Antibody edits against a lysine-rich face of a Methylopumilus regulator

A surface crowded with lysine and arginine poses a double problem for a binder: the charged tips are costly to take out of water, while the flexible carbon stems beneath them suit nonpolar neighbours. This site on a helix-turn-helix transcriptional regulator from Methylopumilus is such a surface, with a few acidic and hydrophobic residues along its helices and loops. The binder is an antibody Fv. All structures and binding effects here come from computation, not measurement.

Target sequence: MLTKTKAFGRALKKIRLKKKLTQEDLSLEAQLARVYISELEYGKKTPSIETVFKLSRALNVRCSKLMDLTEEEFIK

Starting design: VH: EVQLVESGGGLVQPGGSLRLSCAASGFTLGRFDMNWVRQAPGKGLEWVGEILVSGTRVTTHYAESVKGRFTISRDDSKNSLYLQMNSLKTEDTAVYYCARDNFFYPSPGSPDDEVDPWGQGTTVTVSS VL: DIVMTQTPLSLSVTPGQPASISCKSSQSLLLLPDFYGLNWVLQKPGQSPQRLIYELSKRLSGVPDRFSGSGSGTDFTLKISRVEAEDVGVYYCMQSIGPNTFGQGTKLEIK

Backbone model:
């Protein structure tokens, strides 16, 4: 079972790869540092609610869907 | 009701051009990833290309067989997807489908979000 | 491009019996642990195609649970536990990790 932050990182990376985006592409669209995107994907940082909304908009997915995928990864 | 309707097919000579349209109803097309897929007479499915949406970024990818000749675009004001086909070859003869990619679980309150809609297709014939 | 090879290309099944369709990719479809870009699409006679399965084993809404997808690496399988008359058509695997590609299709008929 993953930690909550690692589960979020996996869900985030899954969506990014589905959209065929680099971390740099997502960084620019979400207006977040690329290093921070990397830290989120590896579970090194806990995102704020504001960060979750920025990422959801940048990926063109609902915030609820990002959290649904996070829960899927967490339950595994 | 979620629907996709292709149009713009027809008979064209090799080297010609044609623009296919895919009109969406029941959802906002510009919020979804979309595909073009074709099927030559008596043959299997062949992916043509995709348009992927992330925030303000839009990216397109194409099958090697059509790269450089075909261009996918959309017009959000008309809720429509387009396939511009240039330098057409006899090998491009096919029924062309547009399809919505329902990658994600449906949003609450939208019973059609899990539907992976395809249009009925429009026929392109390239011959002399 | 990633080549997708299906076997068999045609099969005839007695109603109520299982069916199995194999799909092999020219390179691994694994993007992340537990994430494969492998899909199954069905085209029923006279109809537009419809996706049945995404991410290796996830069924779209309305797809009966007698359909199951599995596999790993480069080898994938679609199983139908009990074939029904409505299952006739051509089944395609499709990879979505690069420029998408389809297998040749497998025609399923009722015997």
């Amino acid at each position: 079972m993953l930690t909550k932050t690692k589960a979020f990182g996996r869900a985030l990376k899954k969506i990014r790869l589905k959209k065929k985006l680099t971390q740099e592409d997502l960084s620019l669209e979400a207006q977040l540092a690329r290093v921070y995107i990397s830290e989120l994907e590896y579970g090194k940082k806990t995102p704020s609610i504001e960060t979750v909304f920025k990422l959801s908009r940048a990926l063109n997915v609902r915030c609820s869907k990002l959290m649904d995928l996070t829960e899927e990864e967490f339950i595994k | 009701e979620v629907q996709l309707v292709e149009s713009g097919g027809g008979l064209v000579q090799p080297g010609g051009s044609l623009r296919l349209s895919c009109a969406a109803s029941g959802f906002t097309l510009g919020r979804f990833d979309m595909n073009w897929v074709r099927q030559a007479p008596g043959k299997g499915l062949e992916w043509v290309g995709e348009i992927l949406v992330s925030g303000t970024r839009v990216t397109t990818h194409y099958a090697e067989s059509v790269k450089g000749r075909f261009t996918i675009s959309r017009d959000d004001s008309k809720n429509s997807l387009y396939l511009q086909m240039n330098s057409l070859k006899t090998e491009d003869t096919a029924v062309y489908y547009c399809a919505r990619d329902n990658f994600f679980y449906p949003s609450p309150g939208s019973p059609d979000d899990e539907v992976d809609p395809w249009g009925q297709g429009t026929t392109v014939t390239v011959s002399s | 491009d990633i080549v997708m090879t299906q076997t068999p290309l045609s099969l005839s099944v007695t109603p109520g019996q299982p069916a199995s369709i194999s799909c092999k990719s020219s390179q691994s479809l694994l993007l992340l642990p537990d994430f494969y870009g492998l899909n199954w699409v069905l085209q029923k006679p006279g109809q537009s195609p419809q996706r049945l399965i995404y991410e290796l084993s996830k069924r779209l809404s309305g797809v009966p649970d007698r359909f199951s997808g599995s596999g790993s690496g480069t080898d994938f399988t679609l199983k139908i536990s009990r074939v029904e008359a409505e299952d006739v058509g051509v089944y395609y695997c499709m990879q979505s990790i690069g420029p998408n590609t389809f297998g040749q299709g497998t025609k399923l008929e009722i015997k």

Binder residues are labelled HC or LC for the heavy or light chain, and unlabelled residues are the target's. Numbering runs sequentially along each chain. At the start, HC Asp33, HC Glu50 and LC Glu55 form salt bridges with Lys19, Lys20 and Lys14 respectively, and HC Phe104 rests on a patch that includes Ile15 and Val61.

Trial 1 assesses HC V53F with LC D34E; the variant is predicted to bind about as strongly as the running best, the starting design. HC Phe53 keeps the valine's contact with Asn60 and its hydrogen bond to Lys19, which runs through backbone. LC Glu34 loses only a marginal contact with Lys76. Here, as in any tie, the edits are not kept.

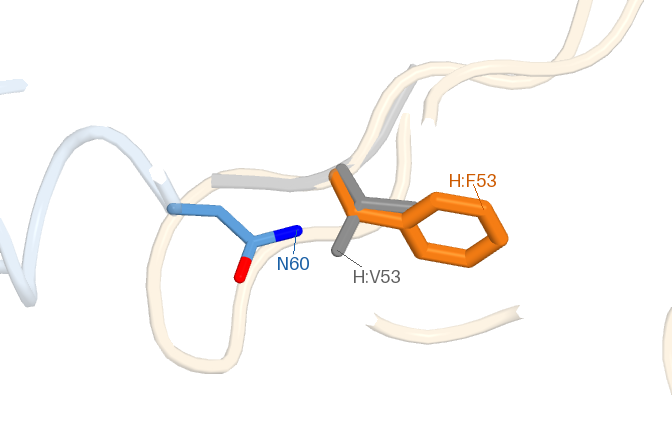
HC V53F beside target Asn60, with the old side chain gray, the new one orange and the target blue. Only one of the repeated predictions is pictured each time, with dashes for its possible hydrogen bonds; the discussion ignores those that don't recur across predictions.

In trial 2, HC G55S with LC D34E is dropped, as it is predicted to bind worse. HC Gly55 forms backbone-to-backbone hydrogen bonds with Arg57 and Ala58, which serine loses. Since the LC edit also appeared in the preceding tie, serine is the likelier cause, perhaps because this close approach needs glycine's small size or backbone freedom.

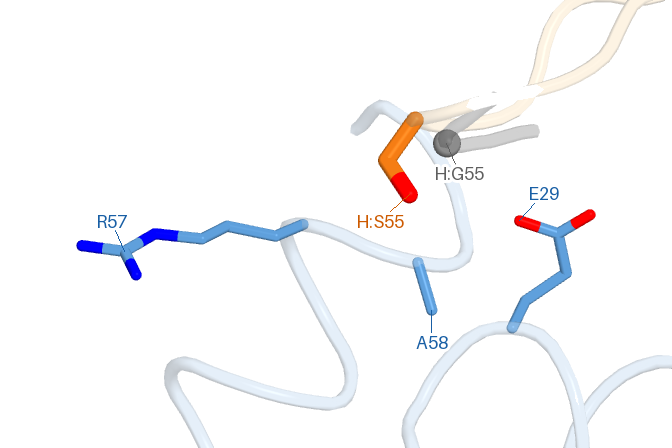
HC G55S with target Glu29, Arg57 and Ala58.

Trial 3 combines HC S54F and LC G37D, and predicted affinity goes up. Where the serine lay against Leu59, HC Phe54 covers Leu21 and Glu29. LC Asp37 makes a salt bridge to Lys18 from a previously idle position, and HC Arg57 switches its salt bridge from Asp25 to Glu29. Added nonpolar burial and charge pairing could each help, but their shares are unresolved. Both edits enter the running best.

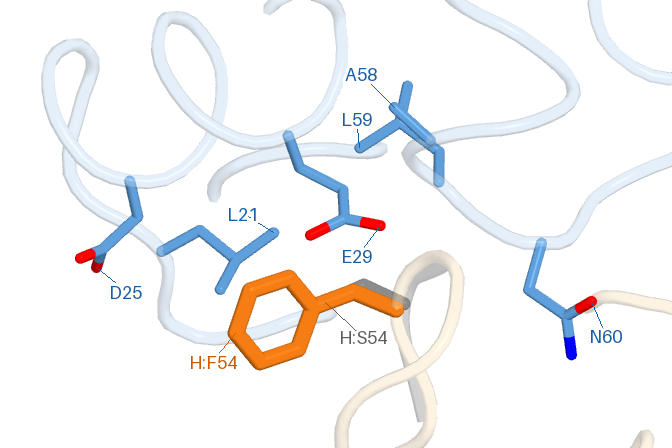
HC S54F with target Leu21, Glu29, Leu59 and their neighbours.

In trial 4, HC F103M with HC F104I is predicted to bind about as well as the running best. HC Met103 only grazes Lys18, where the ring lay against Lys18 and Lys65. HC Ile104 loses Ile15 but retains Lys18, Lys19 and Val61, so smaller hydrophobic residues appear adequate here.

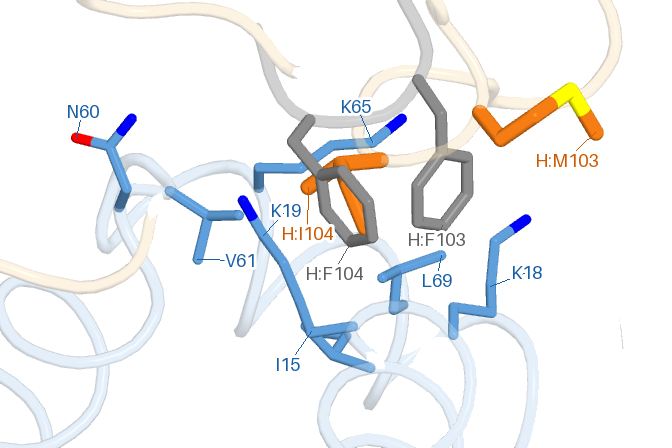
HC F103M and HC F104I with target Ile15, Lys18, Lys19, Val61 and Lys65.

Trial 5 puts HC T56Y and LC D37Q on the binder: predicted binding is flat against the running best. HC Tyr56 preserves the backbone hydrogen bond to Glu29. LC Gln37 gives up the salt bridge to Lys18, and LC Glu55 loses its own to Lys14. However, LC Asp34 now pairs with Arg10, Lys14 and Lys76, which may compensate.

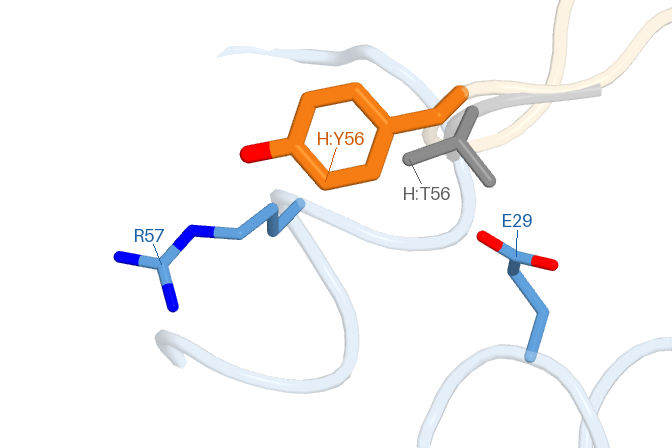
HC T56Y with target Glu29 and Arg57.

Trial 6, HC Y105G with LC L32F, seems binding-neutral in the prediction. Removing the tyrosine trades packing against Arg62 for a backbone hydrogen bond to Lys65. LC Phe32 adds Arg10 to the leucine's contacts with Lys13, Lys14 and Leu17, but LC Pro33 stops packing there, so the exchanges may cancel.

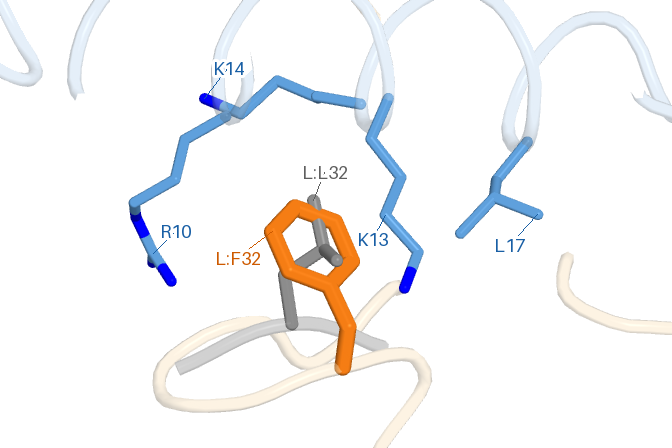
LC L32F with target Arg10, Lys13, Lys14 and Leu17.

Trial 7 assesses HC L52W with LC G98Y; the variant is predicted to bind far less strongly than the running best and is discarded. HC Leu52 lies across Lys19 and Lys20, whereas tryptophan holds only Lys19. LC Tyr98 replaces a backbone hydrogen bond to Lys20 with packing, and HC His61 loses that lysine. Added bulk plausibly disrupts the fit around Lys20, although this trial alone cannot say which edit is responsible.

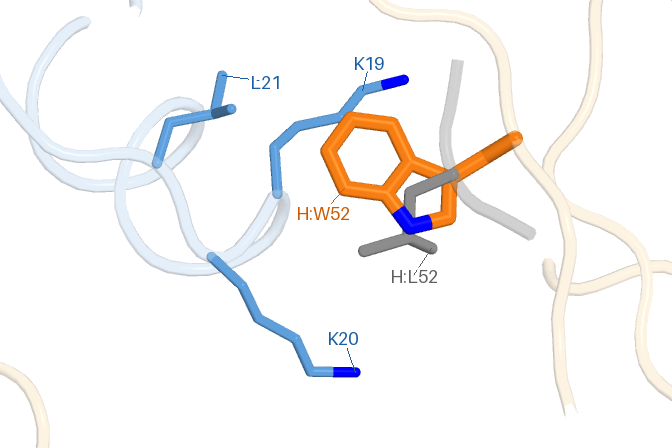
HC L52W with target Lys19, Lys20 and Leu21.

In trial 8, LC F35E with LC G98R brings no predicted gain or loss. LC Glu35 exchanges the ring's packing against Lys14 and Lys18 for salt bridges with Arg10, Lys14 and Lys76, but also approaches the like charge of Glu73. LC Arg98 loses the backbone hydrogen bond to Lys20. These costs may offset the new charge pairs.

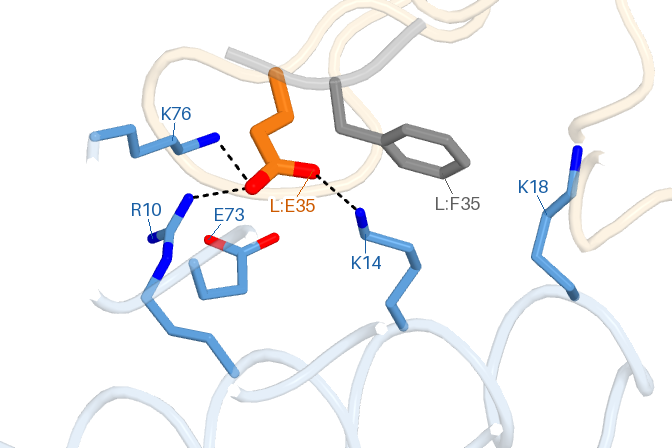
LC F35E with target Arg10, Lys14, Lys18, Glu73 and Lys76.

Trial 9 combines HC Y105N and HC S107T, and predicted affinity rises. Previously the tyrosine leaned on Arg62 and the serine had no lasting contact. Now HC Asn105, HC Thr107 and the unedited HC Ser110 all engage Arg62 through backbone hydrogen bonds, while HC Asp112 gains a salt bridge to Lys65. The pair seems to reseat this loop, HC CDR3, against the target, and both edits are carried forward.

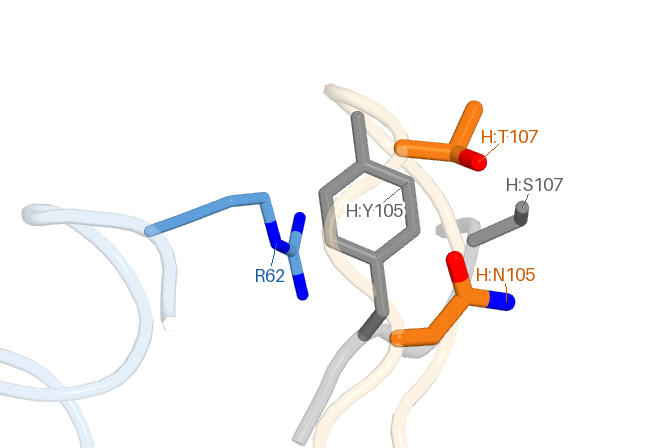
HC Y105N and HC S107T with target Arg62.

In trial 10, HC F54W with HC P106R is expected to bind about as well as the new running best. Tryptophan extends the ring's reach from Leu21 and Glu29 to Asp25 and Leu59. HC Arg106 finds no stable partner, and HC Thr107 and HC Ser110 lose their bonds to Arg62, so a gain in one loop may mask a loss in the other.

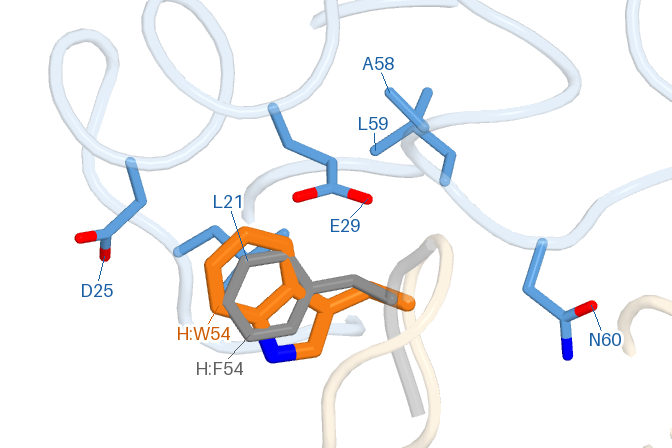
HC F54W with target Leu21, Asp25, Glu29 and Leu59.

Trial 11 places HC F103D and LC S96Q on the binder: computed binding is level with the running best. HC Asp103 swaps broad packing against Lys18, Lys65 and Leu69 for contact with Lys18 that includes a salt bridge, apparently an even trade. LC Gln96, like the serine, only brushes Lys20.

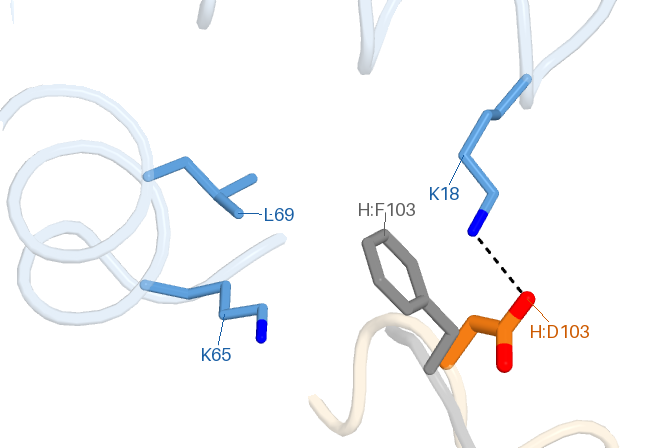
HC F103D with target Lys18, Lys65 and Leu69.

Trial 12, LC F35H with LC G98Y, appears neutral for predicted binding. Histidine keeps the contact with Lys14 but not Lys18, and LC Tyr98 again rests against Lys20 in place of the backbone hydrogen bond. Tolerance of that tyrosine here points to HC L52W as the main liability in trial 7, though the backgrounds differ.

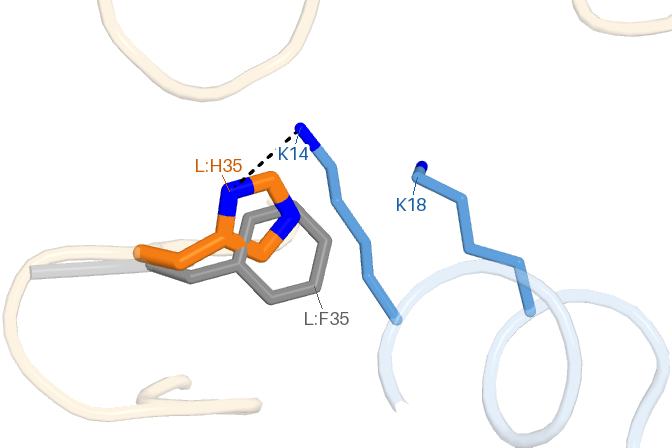
LC F35H with target Lys14 and Lys18.

Trial 13 assesses HC F103L with HC T107Y; the variant is modelled to bind about as strongly as the running best. Leucine retains only faint contact with Lys18 and Lys65, and HC Tyr107 loses the backbone hydrogen bond to Arg62. The contacts do not explain why these losses cost so little.

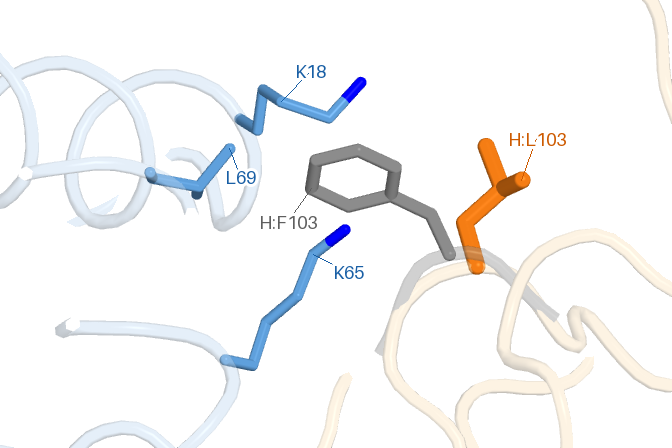
HC F103L with target Lys18, Lys65 and Leu69.

In trial 14, HC G55N with LC I97Q is dropped, with worse predicted binding. HC Asn55 keeps the backbone bond to Ala58 and adds packing and a hydrogen bond to Glu29, while LC Gln97 stays at the fringe of Lys20. The contacts do not account for the decline. Taken with trial 2, it suggests that a side chain at HC position 55 strains the loop.

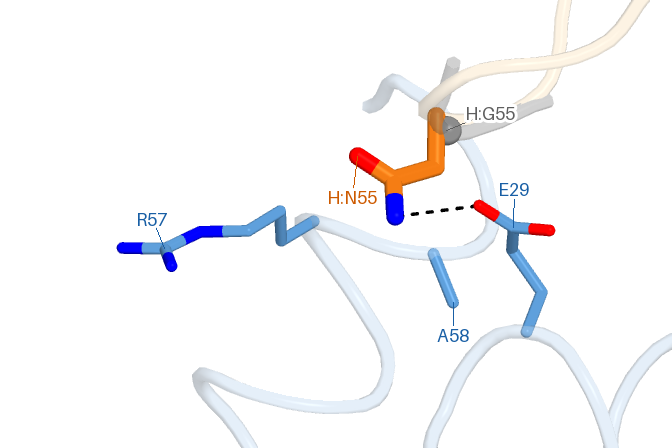
HC G55N with target Glu29, Arg57 and Ala58.

Trial 15 combines HC R57Q and HC F103M, and predicted affinity stays about the same. HC Gln57 replaces the salt bridge to Glu29 with a hydrogen bond, so a neutral polar partner seems sufficient. HC Met103 gives up most of the ring's packing and just reaches Lys65.

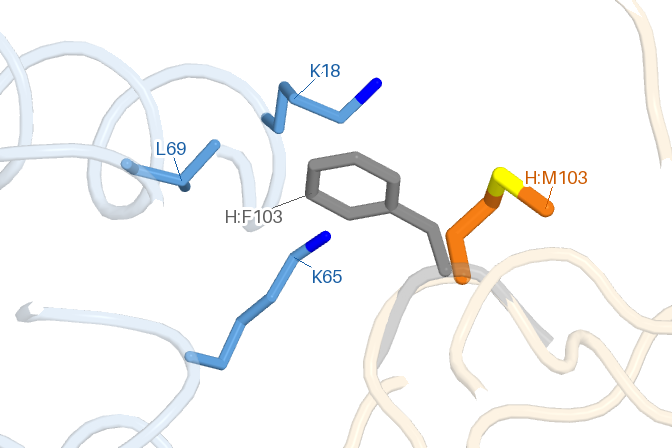
HC F103M with target Lys18, Lys65 and Leu69.

In trial 16, LC F35G with LC D37Y is predicted to bind worse than the running best and is not kept. Glycine removes the ring that covered Lys14 and Lys18, and LC Tyr37 lies against Lys18 without pairing its charge. Each position tolerated other edits earlier, so the cost may come from losing ring and charge together, or from these particular replacements.

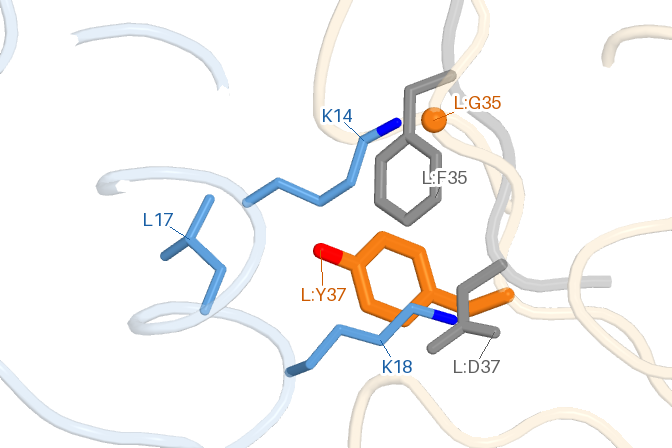
LC F35G and LC D37Y with target Lys14, Leu17 and Lys18.

Trial 17 puts HC F54G and HC D112P on the binder: predicted binding is essentially unchanged. The ring's packing against Leu21 and Glu29 disappears, as do the salt bridge to Lys65 and some bonds to Arg62. HC Thr56 engages Glu29 more closely and HC Phe103 gains a backbone hydrogen bond to Lys65, which may partly explain the tie.

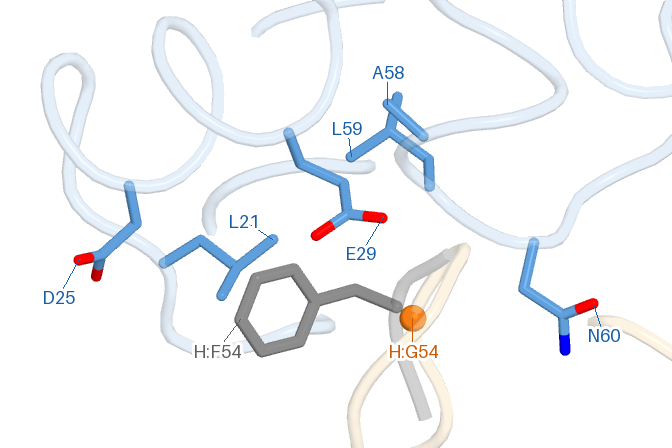
HC F54G with target Leu21, Glu29, Ala58, Leu59 and Asn60.

The best design overall is that of trial 9, carrying HC S54F, HC Y105N, HC S107T and LC G37D. It is predicted to bind far better than the start, with moderate confidence in the modelled interface.

Final design: VH: EVQLVESGGGLVQPGGSLRLSCAASGFTLGRFDMNWVRQAPGKGLEWVGEILVFGTRVTTHYAESVKGRFTISRDDSKNSLYLQMNSLKTEDTAVYYCARDNFFNPTPGSPDDEVDPWGQGTTVTVSS VL: DIVMTQTPLSLSVTPGQPASISCKSSQSLLLLPDFYDLNWVLQKPGQSPQRLIYELSKRLSGVPDRFSGSGSGTDFTLKISRVEAEDVGVYYCMQSIGPNTFGQGTKLEIK

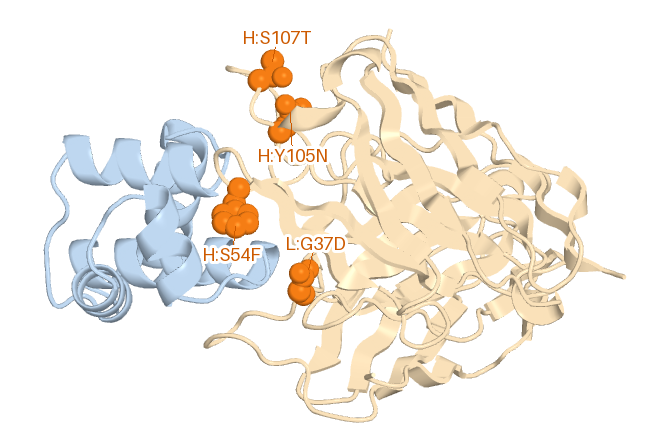
The final complex, with the target pale blue, the binder pale orange and side chains that differ from the start as orange spheres.

The predictions favor a binder that meets this target's lysines with both acids and nonpolar surface. HC Asp33 pairs with Lys19, HC Glu50 with Lys20, LC Asp37 with Lys18, and LC Glu55 with Lys14 and Lys18. Leucine at HC 52, hydrophobic residues at HC 104 and LC 32, and a ring at LC 35 supply packing. The predicted gains come in pairs: phenylalanine at HC 54 with aspartate at LC 37, although neither appears indispensable, and small polar residues at HC 105 and HC 107, in a loop that hydrogen-bonds to Arg62. HC 103 accepts aromatic, aliphatic or acidic side chains. The predictions argue against replacing HC Gly55, crowding Lys20 with tryptophan at HC 52, and removing the LC 35 ring together with the LC 37 acid.